Client: The target is a GLPGLI family protein from Aquimarina, possibly just one domain: MKHYKILLLLCLSFLSTSFNSSHPIKLTSSLIEHNAKTNTFVMECRLFIDDFTFSINDTFTKNINLSNLSKTDIKGIESYFARYYKVSINDEYFPFKYKSSEVMEKQNVISIKFYRDIPKIEEGDQICIENTLFFEEFGFLQSNRITLRLPPFIEENYFDITSFDEPISLNL

The starting nanobody, numbered sequentially, is: QVQLVESGGGLVQPGRSLRLSCAASGYTLGRKYNAWYRQAPGKQRELVASITRDGTISYADSVKGRFTISRDNGKNTVYLQMNSLKPEDTAVYYCNVGAKTYWGQGTQVTVSS

Where does it sit?

Consultant: Over the target's Phe135 to Leu141, a stretch mixing hydrophobic and acidic side chains, with Phe54, Asp58, Lys26 and Ser163 nearby. All structures and binding effects here are model predictions, not experimental findings. Each mutant is compared with the baseline, the best design so far.

Client: What does R31V in CDR1 do?

Consultant: Arg31 forms a salt bridge with target Asp58, lies against Phe54 and hydrogen-bonds to its backbone. Predicted binding is much weaker with valine. No reliable pose emerges, probably because a short nonpolar side chain cannot replace those polar links.

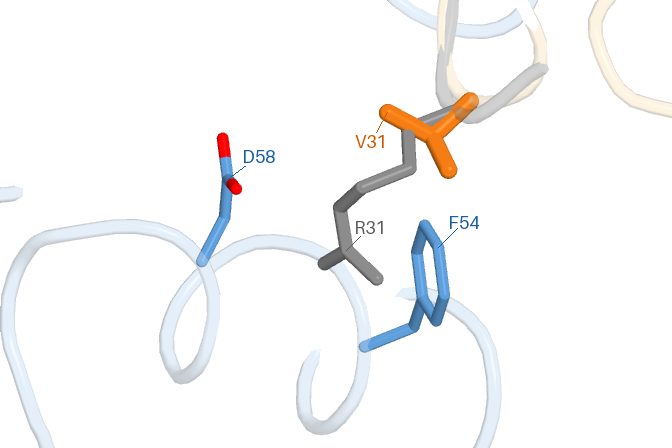
R31V beside target Phe54 and Asp58, with the old side chain gray, the new orange and the target blue. In every panel, a dashed line is a polar contact in that particular model; the discussion ignores those that don't recur across predictions.

Client: And S50R in CDR2?

Consultant: Ser50 only grazes target Phe140. The swap is expected to hurt badly. The mutant's placement is uncertain; arginine may be too long and charged for this aromatic neighborhood.

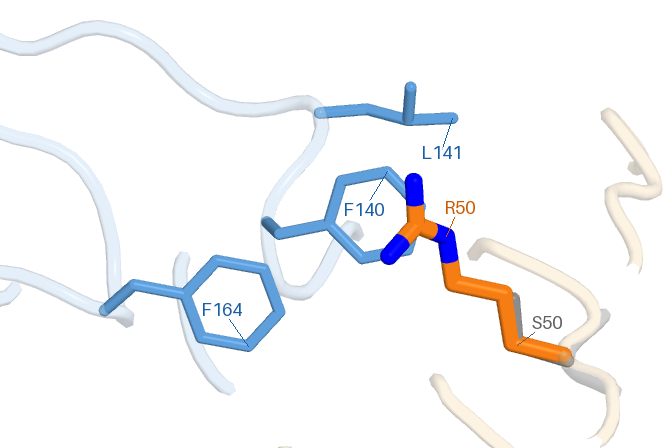
S50R laid onto the earlier pose, near target Phe140, Leu141 and Phe164.

Client: What about Y33V in CDR1?

Consultant: Tyr33 lies along target Glu137 to Phe140 and makes a backbone-to-backbone hydrogen bond with Glu136. The predicted effect is negative. Valine bonds to the Glu136 and Glu137 backbones but misses Phe140, suggesting the ring's reach matters.

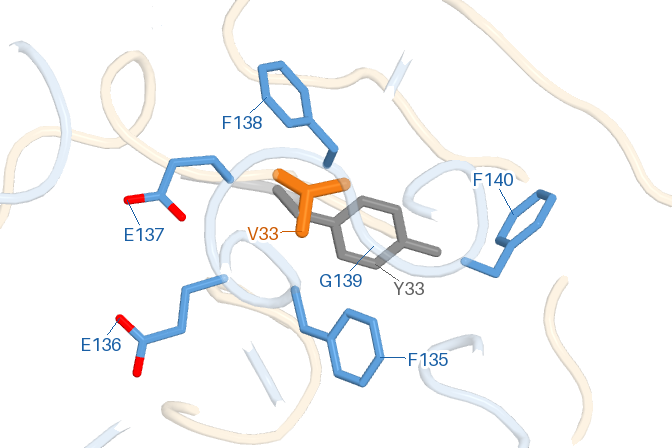
Y33V beside target Phe135 to Phe140.

Client: How does R53Y in CDR2 fare?

Consultant: Arg53 forms a salt bridge with target Asp51, rests against Phe54, Glu137 and Phe138, and bonds backbone to backbone with Glu137. Predicted binding is weaker. Tyrosine keeps most of this, but the bridge becomes a hydrogen bond and binder Asp54 loses contact with target Phe138. The rigid ring may disturb the loop.

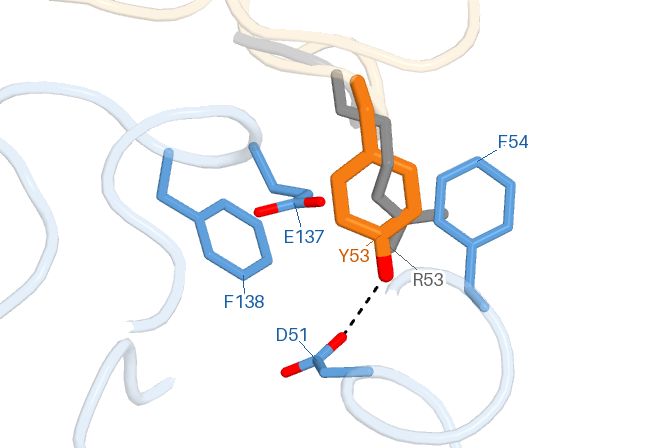
R53Y among target Asp51, Phe54, Glu137 and Phe138.

Client: And next door, T52R?

Consultant: Thr52 sits against target Phe138. Arginine is predicted to be strongly deleterious. The complex has no dependable arrangement, perhaps because a long cation crowds that ring.

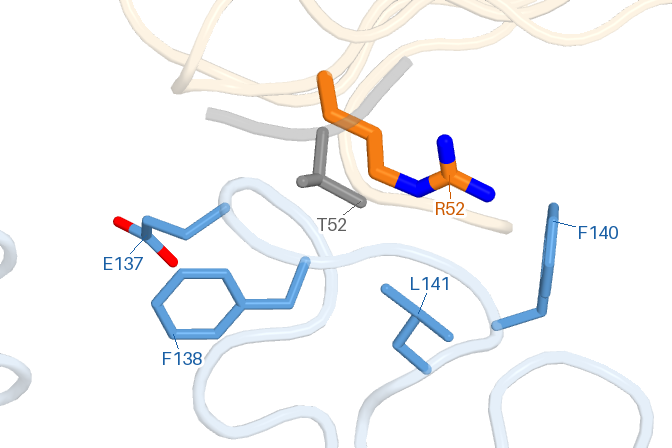
T52R near target Glu137, Phe138, Phe140 and Leu141.

Client: What about K100R in CDR3?

Consultant: Lys100 hydrogen-bonds to the backbone of target Ser163. Predicted binding is stronger, and this mutant becomes the baseline. Arginine keeps that bond, adds one to the Asp165 backbone, forms a salt bridge with Glu130 and touches Phe135 and Ser163. Its broad guanidinium group probably engages more partners than lysine's amine can.

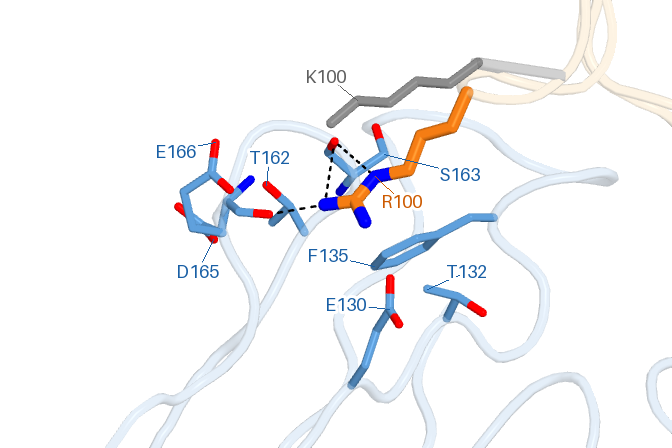
K100R near target Glu130, Phe135, Ser163 and Asp165.

Client: What does Y33V do with Arg100 present?

Consultant: Tyr33 still spans target Glu137 to Phe140, with backbone bonds to Glu136 and Glu137. The swap is expected to hurt. Valine preserves those bonds but again misses Phe140, and binder Thr101 loses its hydrogen bond to target Glu136. Backbone pairing alone seems insufficient.

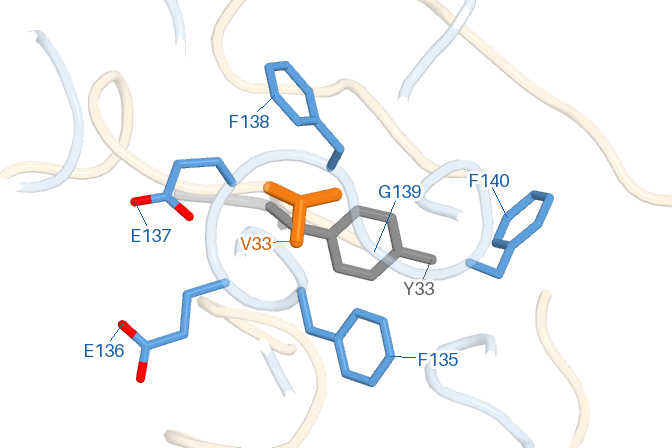
Y33V beside target Phe135 to Phe140.

Client: Suppose K32Y, D54Y and R100Y come together?

Consultant: Lys32 forms salt bridges with target Asp58, Glu136 and Glu137. Binder Asp54 pairs with target Lys26 and touches Phe138, while Arg100 links Glu130, Ser163 and Asp165. The predicted effect is strongly negative, with no trustworthy pose. Lost charge pairing across all three loops is a plausible cause, though no swap can be singled out.

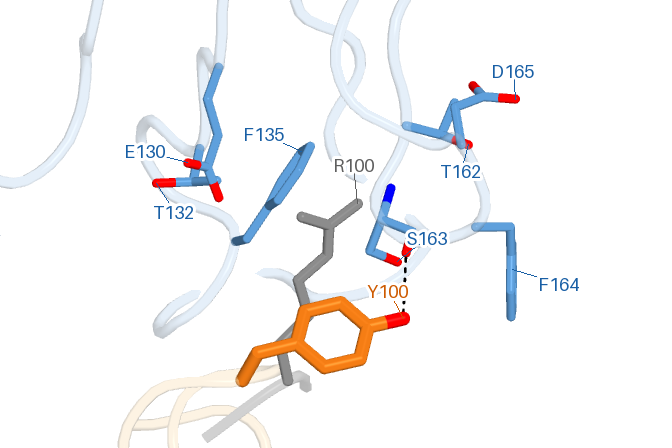
R100Y near target Glu130, Phe135, Ser163 and Asp165.

Client: And A99F in CDR3?

Consultant: Ala99 brushes target Phe135 and Gly139. Predicted binding is far weaker with phenylalanine, and the pose is unresolved. A light contact need not mean there is room for a ring.

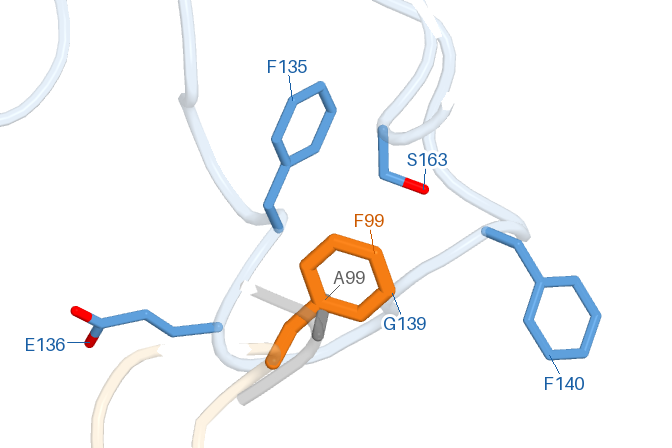
A99F near target Phe135, Gly139 and Phe140.

Client: What about its neighbor, G98P?

Consultant: Gly98 makes slight contact with target Phe135 and Glu136. Proline is predicted to be highly deleterious. No convincing complex forms; its constrained backbone may distort CDR3.

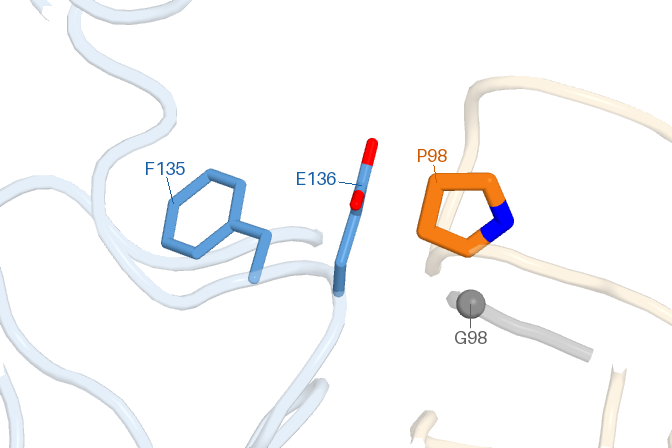
G98P beside target Phe135 and Glu136.

Client: How does S58Y in CDR2 fare?

Consultant: Ser58 just skims target Phe140. The swap is expected to help, and it joins the baseline. Tyrosine settles against Phe140, and binder Ala99 gains firmer contact with target Phe135. The ring probably covers hydrophobic surface that serine leaves exposed.

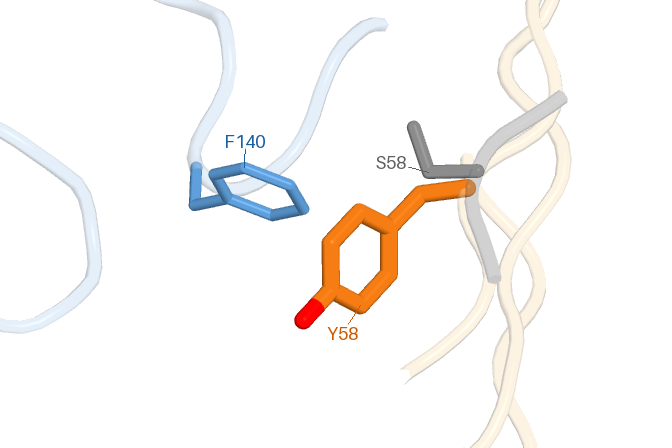
S58Y beside target Phe140.

Client: And Y33H, S50T and T56I together?

Consultant: Tyr33 covers target Glu137 to Phe140, Ser50 grazes Phe140, and Thr56 touches Leu141. Predicted binding is much weaker. Without a credible pose, the cause is unclear, though the valine mutants make losing Tyr33 a suspect.

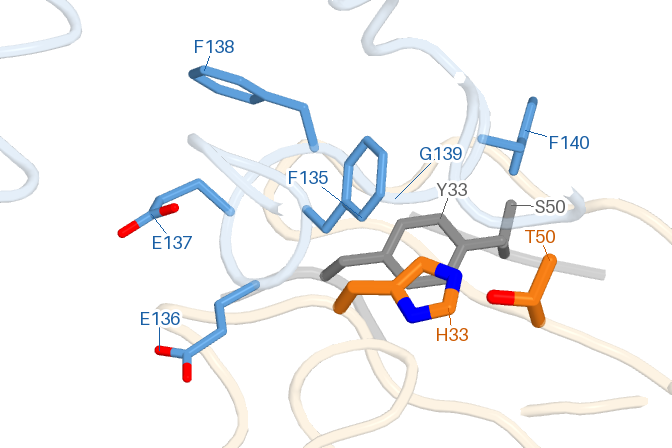
Y33H and S50T beside target Phe135 to Phe140.

Client: What about R53A, T56I and T101S?

Consultant: Arg53 pairs with target Asp51 and touches Phe54, Glu137 and Phe138. Thr56 meets Leu141, and Thr101 hydrogen-bonds to Glu136. The combination is predicted to be beneficial, so all three enter the baseline. Alanine gives up Asp51 and Phe138 but keeps Phe54 and the Glu137 backbone bond. Isoleucine stays against Leu141, plausibly a better hydrophobic match, and serine retains the Glu136 bond. Credit cannot be divided, but the Asp51 bridge appears dispensable here.

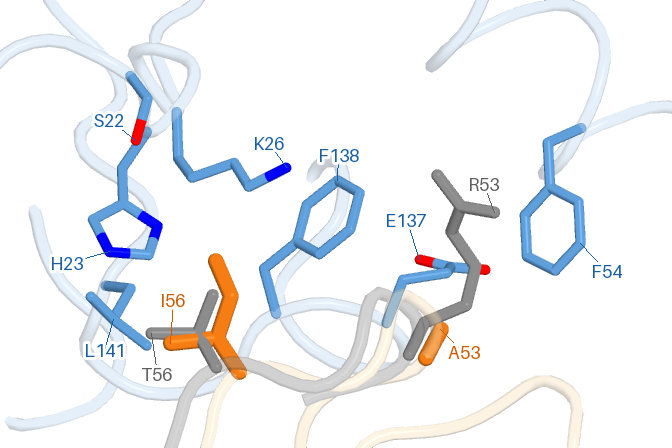
R53A and T56I near target Phe54, Glu137, Phe138 and Leu141.

Client: And Y33D?

Consultant: Tyr33 still lines target Glu137 to Phe140. The predicted effect is large and negative. Aspartate keeps the backbone bonds but loses its other contacts with Glu137 and Phe140, and binder Arg100 loses its bridge to target Glu130. Beyond removing the ring, it probably puts an unwelcome charge near the target's glutamates.

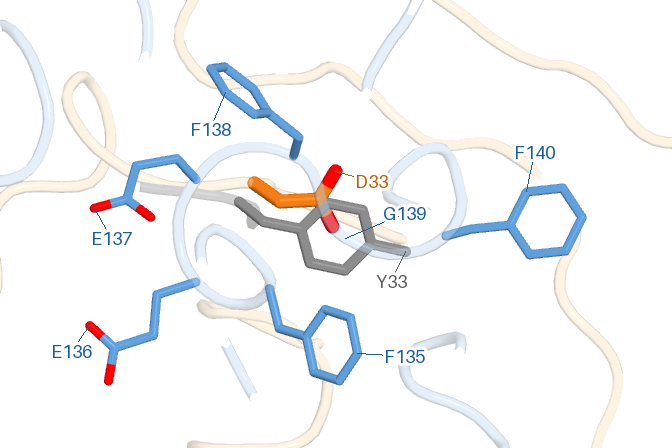
Y33D beside target Phe135 to Phe140.

Client: What does T52K do?

Consultant: Thr52 still rests on target Phe138. Lysine is expected to hurt severely. As with arginine, the pose is unreliable, suggesting that long, positive side chains fit poorly here.

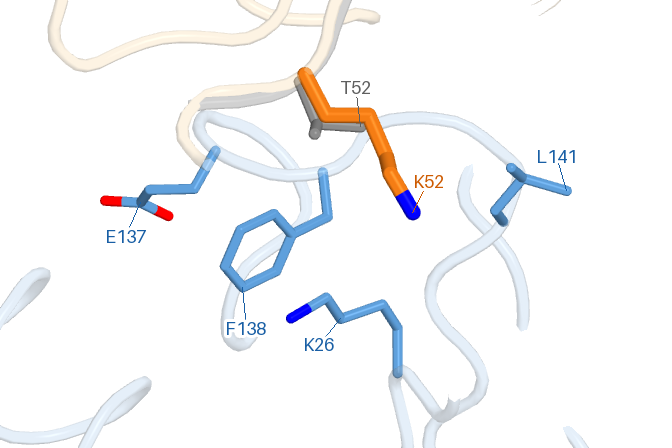
T52K near target Lys26, Glu137, Phe138 and Leu141.

Client: How about R31K, G98S and R100S together?

Consultant: Arg31 holds target Phe54 and Asp58, Gly98 brushes Phe135 and Glu136, and Arg100 links Glu130, Ser163 and Asp165. Predicted binding is far weaker. Lys31 keeps the Asp58 bridge but loses the Phe54 backbone bond, Ser98 touches Glu136, and Ser100 makes no lasting contact. Binder Ala99 and Ser101 also lose their hold on target Phe135 and Glu136. CDR3 seems to loosen, though the swaps' separate effects are unknown.

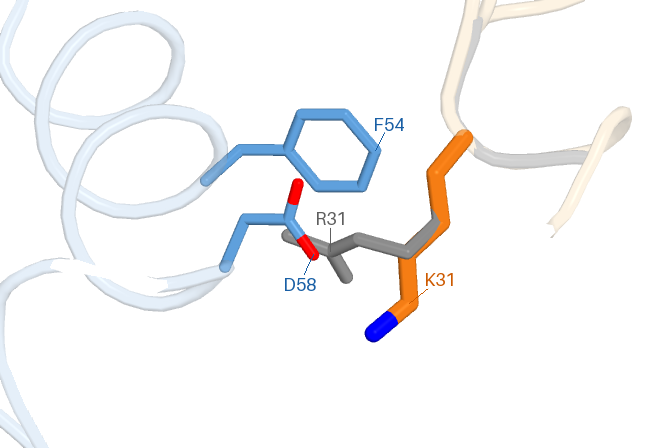
R31K beside target Phe54 and Asp58, with the old binder laid onto the new pose.

Client: And S101Q?

Consultant: Ser101 hydrogen-bonds to target Glu136. The swap is predicted to be neutral, so serine stays. Glutamine keeps the bond and leans against Glu136, but the added contact brings no evident gain.

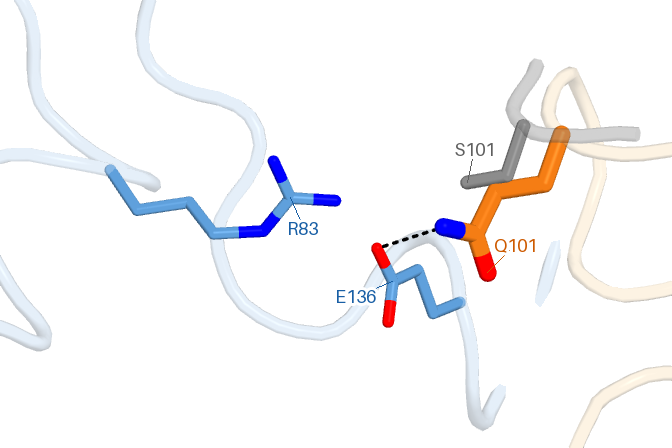
S101Q near target Arg83 and Glu136.

Client: What about Y58F?

Consultant: Tyr58 lies against target Phe140. Predicted binding is essentially unchanged, and the baseline keeps tyrosine. Phenylalanine makes the same contact, suggesting that the ring matters and the hydroxyl adds little.

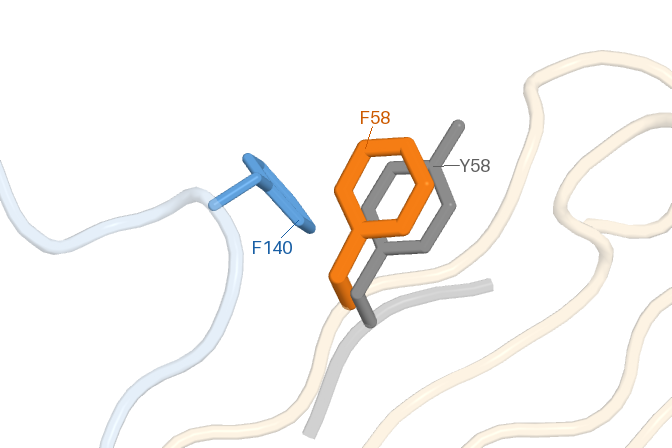
Y58F beside target Phe140.

Client: Which design is best overall?

Consultant: The one carrying R53A, T56I, S58Y, K100R and T101S. Its interface is modelled with confidence, and predicted binding is much stronger than at the start. Its sequence is: QVQLVESGGGLVQPGRSLRLSCAASGYTLGRKYNAWYRQAPGKQRELVASITADGIIYYADSVKGRFTISRDNGKNTVYLQMNSLKPEDTAVYYCNVGARSYWGQGTQVTVSS

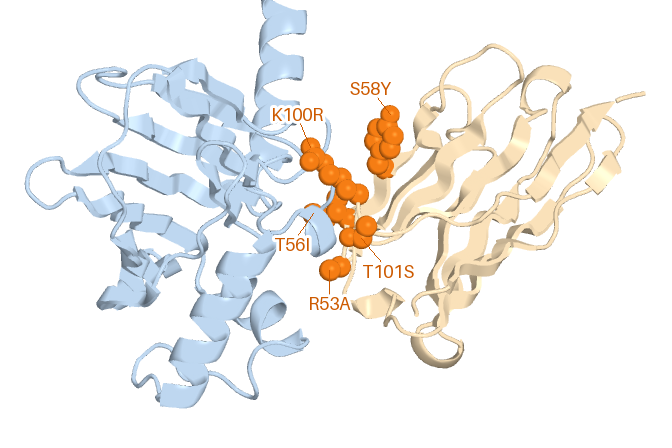
The final complex, with the target pale blue, the binder pale orange and side chains differing from the start as orange spheres.

Client: So what does this target want from a binder?

Consultant: The predictions favor hydrophobic cover for its central stretch and charge pairing around it. Binder Tyr33 and an aromatic ring at 58 meet target Phe140, compact Thr52 meets Phe138, and Ile56 meets Leu141. The backbones of binder residues 33 and 53 pair with the target's Glu136 and Glu137 segment, and alanine suffices at 53.

Around that core, they favor Arg31 and Lys32 facing the target's Asp58, Glu136 and Glu137, and Arg100 reaching Glu130 and the Ser163 and Asp165 backbones. Binder Asp54 pairs with target Lys26, although neither it nor Lys32 is swapped alone. Position 101 accepts serine or glutamine as a donor to Glu136.

The predictions disfavor valine at 31, valine or aspartate at 33, arginine at 50, long cations at 52, tyrosine at 53, proline at 98 and phenylalanine at 99. Binder positions 50, 98 and 99 touch the target only lightly, yet appear best left small.